Researcher: The target is N-acetylmannosaminyltransferase from Streptococcus, possibly a single domain, and the binder is a 63-residue minibinder.

Target: MNSFNLMGVRIDPLTMDETVQEVEKFVIEQRPLHLMGVNADKINQCQSDEAIKKIVNESEIINADGASVVLASRFLGYQVPERVAGIDLMQRLLKLADEKSYSVYFFGAKEEVLQDMLQNFKEEYPNLRVVGHRNGYFSEEDEQDIQEDIREKNPDFVLLELLHLKRIHHPKIYG

Starting binder: MRKLIFVLIDSKDPEDVEAIKKYAFNLAKKLKEGSDPDDEYAIMFIDINTGEYEFVDYDPDNQ

Modelled complex:
Amino acid sequence: MNSFNLMGVRIDPLTMDETVQEVEKFVIEQRPLHLMGVNADKINQCQSDEAIKKIVNESEIINADGASVVLASRFLGYQVPERVAGIDLMQRLLKLADEKSYSVYFFGAKEEVLQDMLQNFKEEYPNLRVVGHRNGYFSEEDEQDIQEDIREKNPDFVLLELLHLKRIHHPKIYG
Amino acid sequence: MRKLIFVLIDSKDPEDVEAIKKYAFNLAKKLKEGSDPDDEYAIMFIDINTGEYEFVDYDPDNQ
Repeated sequence: MNSFNLMGVRIDPLTMDETVQEVEKFVIEQRPLHLMGVNADKINQCQSDEAIKKIVNESEIINADGASVVLASRFLGYQVPERVAGIDLMQRLLKLADEKSYSVYFFGAKEEVLQDMLQNFKEEYPNLRVVGHRNGYFSEEDEQDIQEDIREKNPDFVLLELLHLKRIHHPKIYG
Repeated sequence: MRKLIFVLIDSKDPEDVEAIKKYAFNLAKKLKEGSDPDDEYAIMFIDINTGEYEFVDYDPDNQ
């Protein structure tokens, strides 16, 4: 792996397979891992904010996360085998979980979306162990029960898709 | 094996994004408190609108 500098940001030109292997080593060998995917917007932020640039460059792995980053790097003569985008990386980690029969708890989304997702996962990841699920609509009274359910099911992975959490209180009723 | 929390962020409101991230860290804290002391947690944030992602160890001593 021949890391290079693109506009002051280190890029580690790993393939998707190599990135998945590094995450698996972190999971199995329990080594610390801070990994970032950088796109053009992140590189631009690094041009104007030295604190962000330092945080990014301190990461153990910095993937090329955008097509423009891959193209610019190749134009400059660097060998970048492929784009490593976060959604694709997550899907590959779910595939790894399927191959290893890891357990997953799904927490989030509307009930209809959650049910569609569960069915698609069952078809795509037949060995993935879905040990529990819960839609993302809950009150403060529900939180301890949800946390206890996740803890009791003891999943290897939790998938969260929560919306509109800045309003975490029930409106008071004065009517 | 370390436990992983994947956080899909589908909000364009920065305040909502921050609230989601805070919830994820708090969930990791609560799960860690009630689990085997040898269990470790990590969080992967994926912002589906910006494409940004970050994978971090959860370390209660460095939050």

What is the site like?

Modeller: The binder's first strand pairs with the target strand around V158, and its third with the one around L35. Between them lie hydrophobic target residues such as F26, M90 and L93, while the binder's helix reaches toward I150 and L165. All structures and outcomes here are computed predictions, not measurements.

Researcher: Each trial swaps binder residues in the reference, the best design so far. First is Y23I, in the helix, where tyrosine contacts target F107, F138, L162 and L165. Does it help or hurt?

Modeller: Neither, by prediction, so tyrosine stays. Isoleucine keeps only the leucines, but binder L27 and K30 gain contacts, which may compensate.

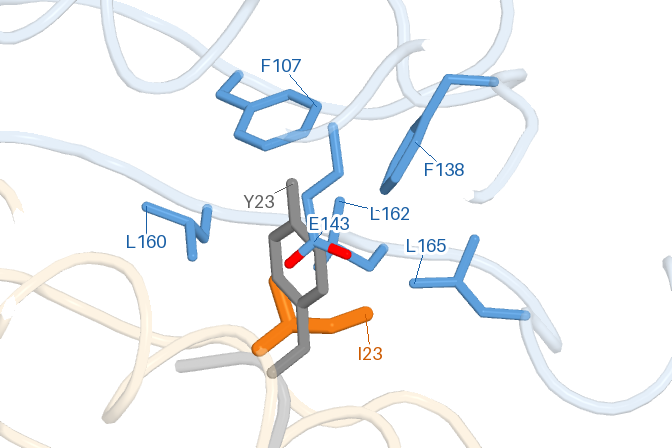
Y23I near target F107, F138, L162 and L165, with the old side chain gray, the new one orange and target residues blue. Only one of the repeated predictions is pictured each time, with dashes for its possible hydrogen bonds; the text goes by what most predictions agree on, which may be fewer bonds.

Researcher: F6, in the first strand, lies against target M90, L93, F157 and L159. Categorise F6M: affinity-enhancing, affinity-reducing or affinity-neutral?

Modeller: Affinity-enhancing, as modelled, and it becomes the reference. Methionine keeps F157, L159 and the strand pairing, while binder F55 now reaches target L93. A flexible chain may let the neighbouring hydrophobic groups settle better.

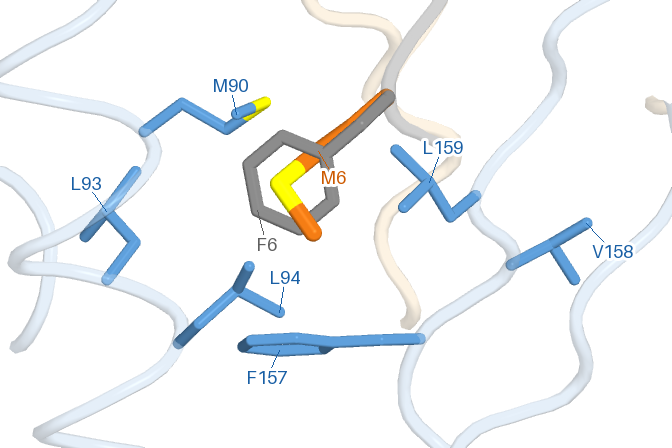
F6M among target M90, L93, F157 and L159.

Researcher: Further along, L8 touches target M90, L159, E161 and I168. Is the L8Y variant going to bind worse?

Modeller: No, about equally in the prediction, so leucine stays. Tyrosine loses L159 and I168 but retains the backbone bond to target L160, which may matter more.

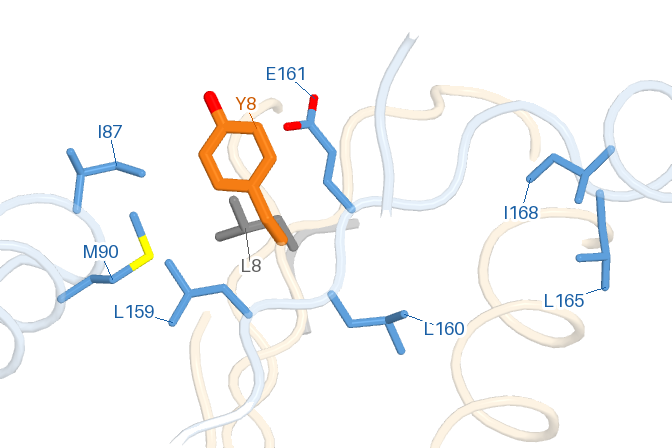
L8Y near target M90, L159, E161 and I168.

Researcher: A42, in the second strand, rests against target F26. Weaker or stronger with A42M?

Modeller: Predicted weaker, so we keep alanine. Methionine meets target V27 and L33 instead of F26. The space probably suits a small residue.

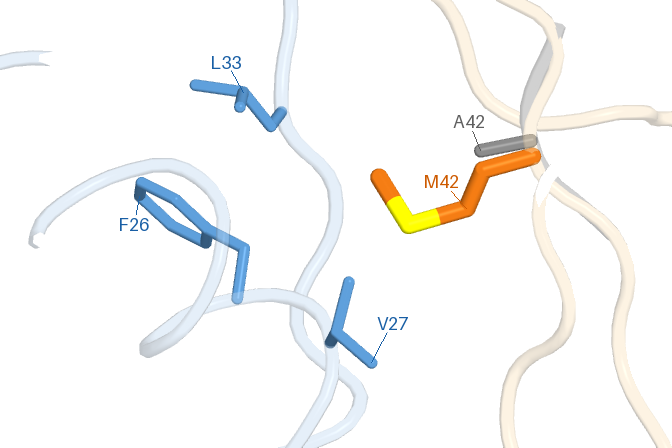
A42M beside target F26, V27 and L33.

Researcher: Loop residue D10 only grazes target L163, H164 and L165. Does D10N help or hurt?

Modeller: Neither is predicted, and the reference stands. Asparagine just brushes target E161, so the charge seems to matter little at this fringe.

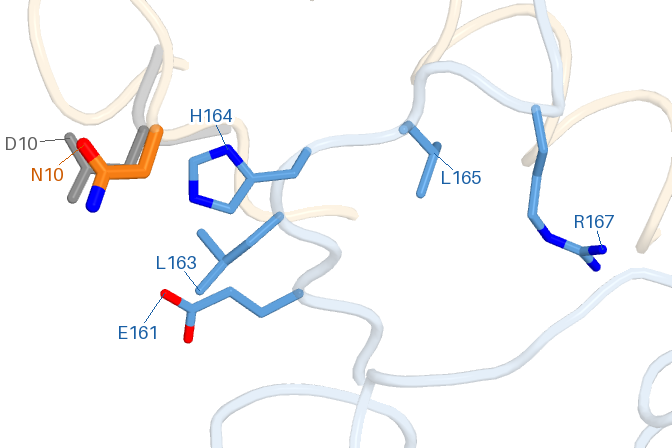
D10N near target E161, L163, H164 and L165.

Researcher: F55, in the third strand, contacts target V23, L35 and L93. How would you categorise F55L?

Modeller: As affinity-enhancing in the model, and it is carried forward. Leucine gives up L93, adds target F26 and L33, and stays paired with L35. It may fit this hydrophobic hollow more comfortably than a rigid ring.

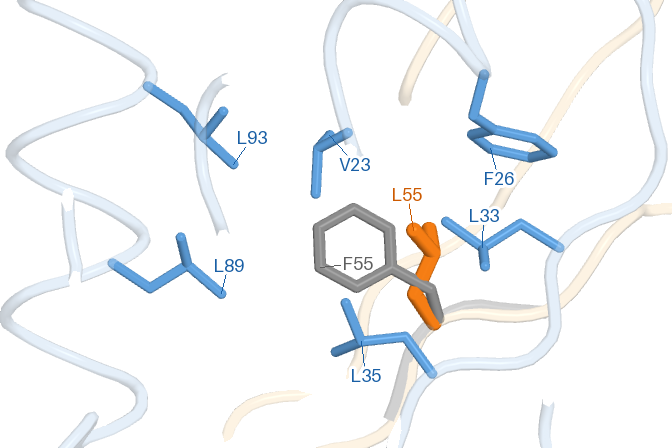
F55L among target V23, F26, L33, L35 and L93.

Researcher: E15, on the helix, forms a salt bridge with target K166. Will E15Y bind worse?

Modeller: No, computed binding is about equal, and glutamate stays. Tyrosine finds no lasting partner, suggesting that the bridge contributes little.

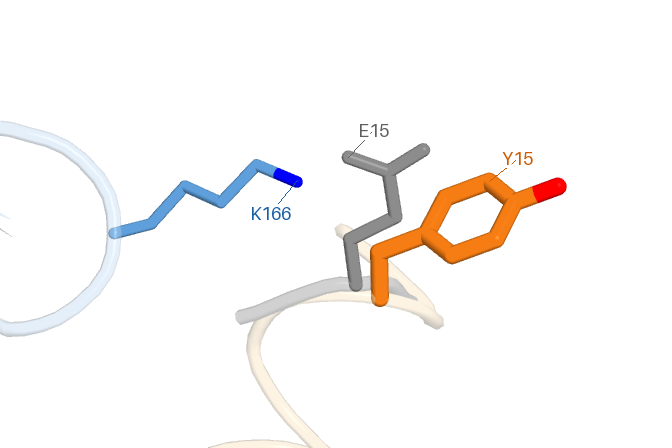
E15Y and target K166.

Researcher: Next, L31W, V56K and D57L together. L31, on the helix, touches target I150 and R151. In the third strand, V56 touches target H34 and D57 touches target F26. Weaker or stronger?

Modeller: Predicted stronger, and all three enter the reference. Tryptophan extends the contact to target N154, P155 and V158, while K56 and L57 keep their predecessors' partners. The broad ring could bury more surface, and leucine may suit F26 better than a charge does, but no swap can be credited separately.

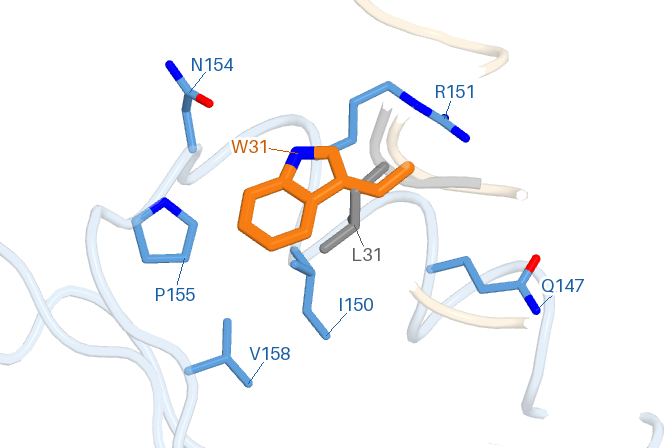
L31W near target I150, R151, N154, P155 and V158.

Researcher: Now I5K, D16R and Y53E. I5, in the first strand, contacts target V158. D16, on the helix, hydrogen-bonds to the backbone of target L165 and K166. Y53, in the third strand, nestles among target L35 to G37, D65, V84 to G86 and L89, hydrogen-bonding to N63 and the V84 backbone. Do these help or hurt?

Modeller: They hurt greatly in the prediction and are dropped. The binder sits differently: K5 and R16 have no stable contacts, and E53 moves to target A40, G66 and S68. Charging buried positions and placing arginine near target K166 could both contribute.

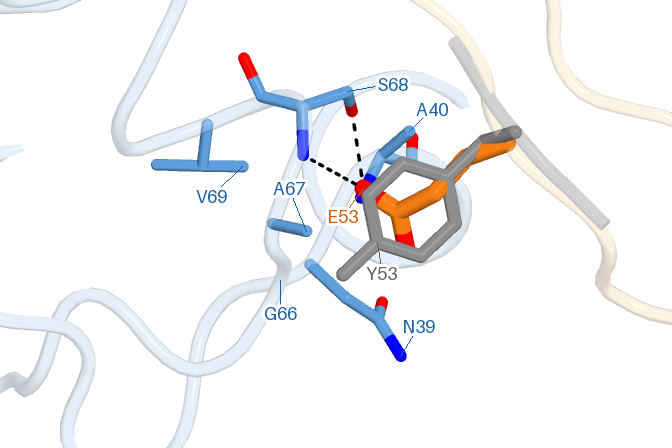
Y53E near target A40, G66 and S68, with the old binder laid onto the new pose.

Researcher: Back to E15 and its salt bridge with target K166. Which category fits E15R?

Modeller: Affinity-neutral, as computed, so nothing changes. Arginine puts like charges close together without evident cost. As with tyrosine, this suggests a dispensable bridge.

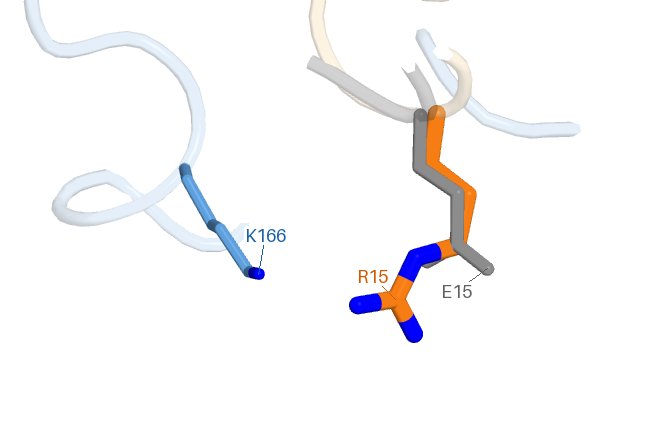
E15R and target K166.

Researcher: D16 lies against target H164 and K166 and bonds to the backbone of L165 and K166. Is D16E going to bind worse?

Modeller: No, it is predicted to bind about equally, and aspartate stays. Glutamate bonds to the backbone of target H164 and L165, so either acid can apparently engage this stretch.

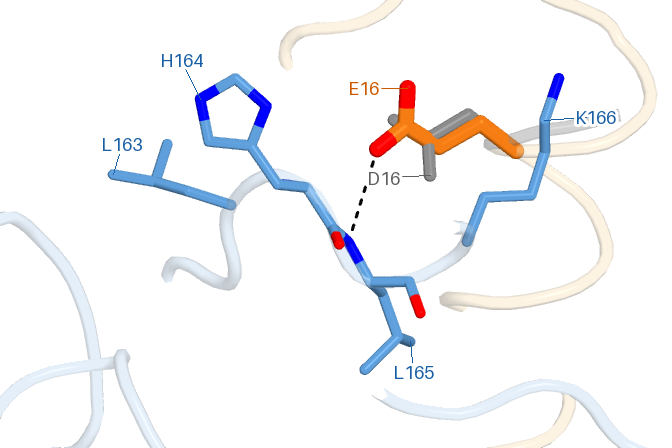
D16E beside target H164, L165 and K166.

Researcher: E54, in the third strand, hydrogen-bonds to target H34 and touches M36. Weaker or stronger with E54D?

Modeller: Neither, as modelled, and we keep glutamate. The shorter acid preserves both the hydrogen bond and the M36 contact, which probably suffices.

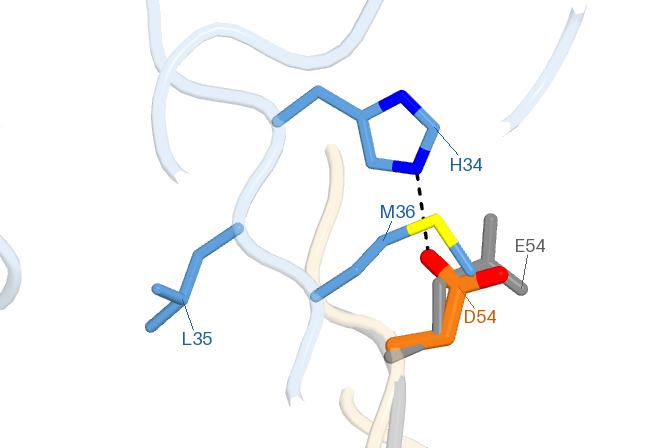
E54D beside target H34 and M36.

Researcher: Consider M1L, M44K and L55Q. M1, at the terminus, touches target V27, I28, Y102 and D156. M44, in the second strand, touches target L93, and L55 meets target V23, F26 and L35. Help or hurt?

Modeller: They are predicted to hurt badly, and none is kept. The binder can no longer be placed reliably, so there are no new contacts to interpret. Burying lysine and glutamine against hydrophobic surface is a plausible cause, though the swaps aren't separated.

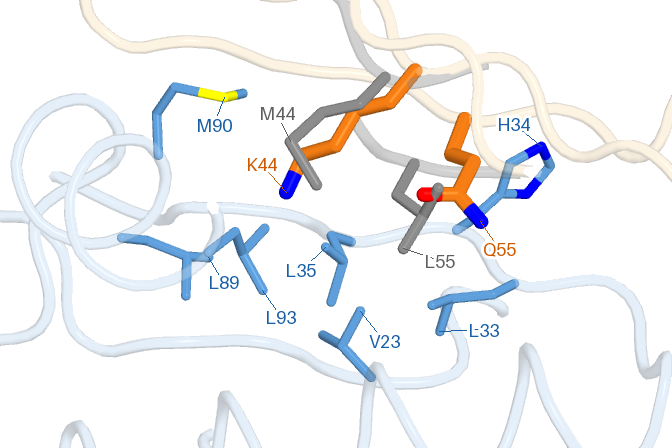
L55Q and M44K with target V23, L35, L89 and L93.

Researcher: Then L8M, D10N and G51A. L8 contacts target M90, L159 and E161. D10 skims target L163, and G51, in the third strand, skims target N39, D65 and G86. How do you categorise the set?

Modeller: Affinity-neutral by prediction, leaving the reference in place. Methionine reproduces leucine's contacts, and N10 and A51 remain marginal, so little changes at the interface.

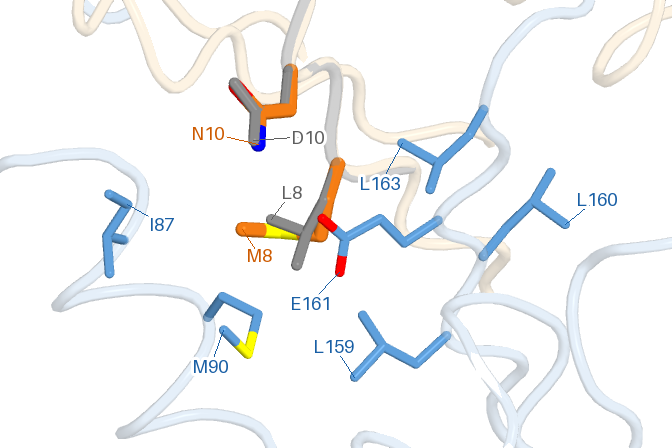
L8M and D10N near target M90, L159, E161 and L163.

Researcher: Take V7M, E40N and L55S. V7, in the first strand, touches target L160. E40, in the second, hardly reaches target Q30, and L55 sits against target V23, F26 and L35. Will this variant bind worse?

Modeller: Yes, far worse in the model, so it is set aside. M7 adds target L162, and N40 grazes target F26. S55 bonds to the backbone of target L33 and L35 but loses the hydrophobic packing, and binder M1 loses contacts too. Emptying the hollow is a likely contributor, though serine isn't tested alone.

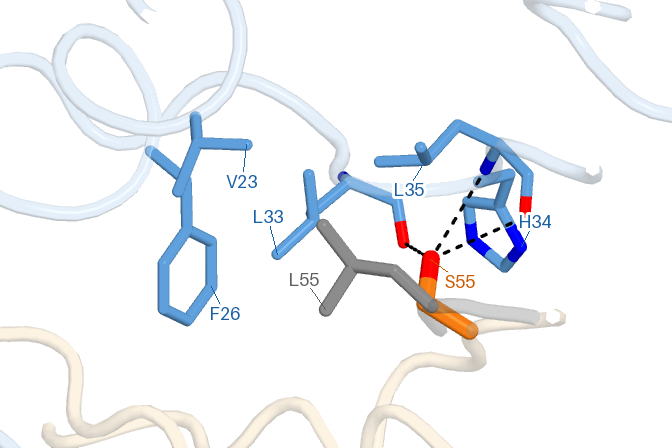
L55S among target V23, F26, L33 and L35.

Researcher: Now D16E, Y53F and L55F. D16 bonds to the backbone of target L165 and K166, Y53 bonds to target N63 and V84 from its pocket, and L55 contacts target V23, F26 and L35. Weaker or stronger?

Modeller: Much weaker, by prediction, and the reference holds. E16 keeps the L165 bond, and F55 keeps leucine's partners while adding target L33. F53 occupies the pocket but, lacking a hydroxyl, loses the bonds to N63 and V84. Since D16E alone is modelled as neutral, suspicion falls on that loss and on reversing the favorable F55L.

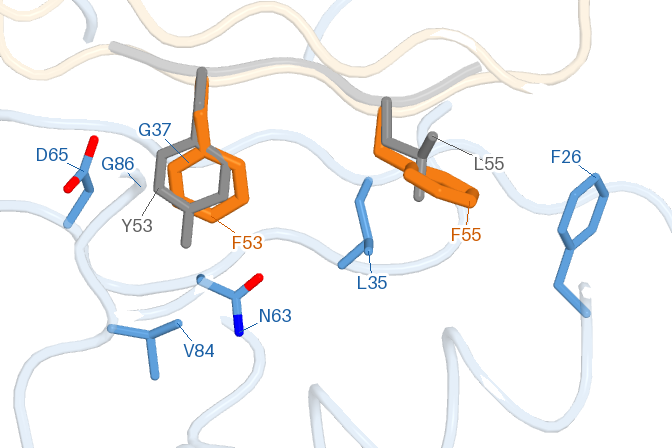
Y53F and L55F with target F26, L35, N63, D65 and V84.

Researcher: Y53W comes alone, replacing the tyrosine that lies between target G37 and G86 and bonds to N63 and V84. Does it help or hurt?

Modeller: It hurts greatly, as computed, so tyrosine stays. Tryptophan still bonds to the V84 backbone but loses the N63 bond and the packing against target D65, V84 and A85. Binder M1 also loses contacts. The pocket seems to need tyrosine's particular shape and hydroxyl.

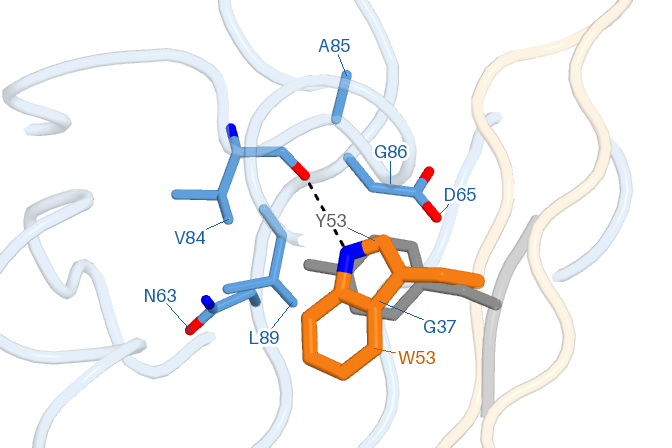
Y53W among target G37, N63, D65, V84 and G86.

Researcher: I46, in the second strand, contacts target G86, I87 and M90. Categorise I46M.

Modeller: Predicted affinity-neutral, and isoleucine remains. Methionine loses M90 but still covers G86 and I87, apparently enough for this patch.

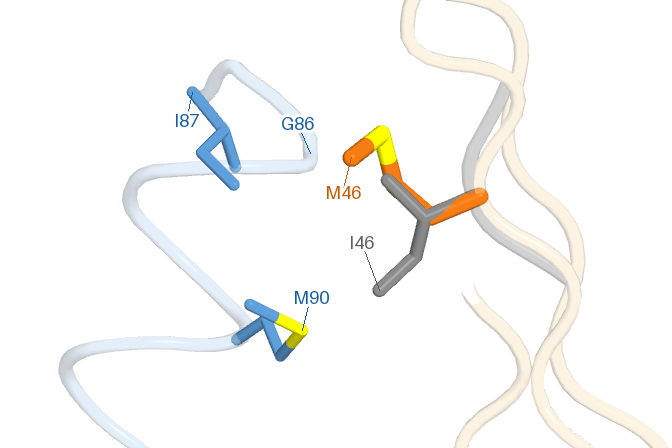
I46M beside target G86, I87 and M90.

Researcher: I20, on the helix, leans against target L165. Is I20K going to bind worse?

Modeller: No, about equally in the prediction, so it isn't adopted. Lysine touches target L162 and L165 and hydrogen-bonds to the L162 backbone. Its long hydrocarbon stem probably stands in for isoleucine.

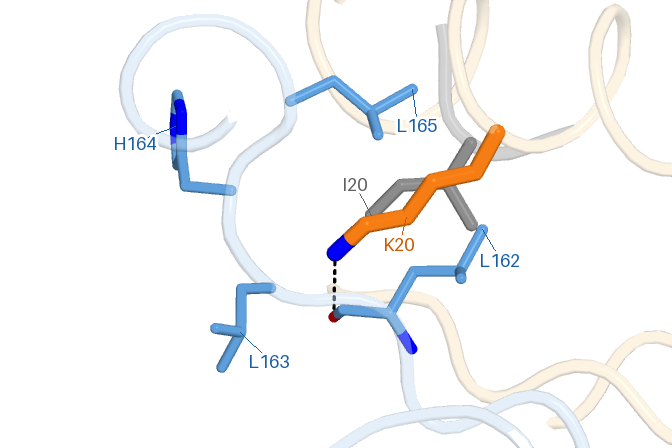
I20K near target L162 and L165.

Researcher: Which design is best overall?

Modeller: The one carrying F6M, F55L, L31W, V56K and D57L. It is predicted to bind far better than the start, with a confidently modelled interface.

Final binder: MRKLIMVLIDSKDPEDVEAIKKYAFNLAKKWKEGSDPDDEYAIMFIDINTGEYELKLYDPDNQ

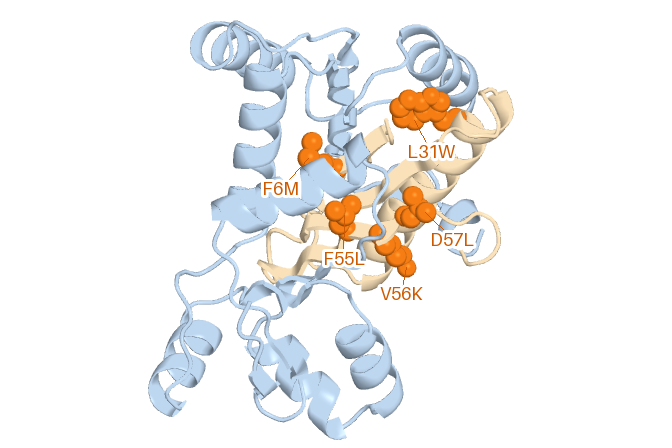
The final complex, with the target pale blue, the binder pale orange and side chains that differ from the start as orange spheres.

Researcher: What does this target want from a binder?

Modeller: The predictions favor backbone pairing with both target strands, supported by well-fitted hydrophobic side chains. On the binder, they favor tyrosine at 53, bonding to target N63 and V84, leucine at 55 against target V23, F26 and L35, methionine at 6 beside target F157, and small alanine at 42. W31, K56 and L57 are favored as a group. Binder positions 8, 10, 15, 20, 23 and 46 tolerate the alternatives tried, and either acid serves at 16 and 54.

They argue against tryptophan at 53 and methionine at 42. With less certainty, because these swaps come in groups, they also argue against removing the hydroxyl at 53 and against charged or polar residues at 5, 44 and 55, which face the target's hydrophobic surface.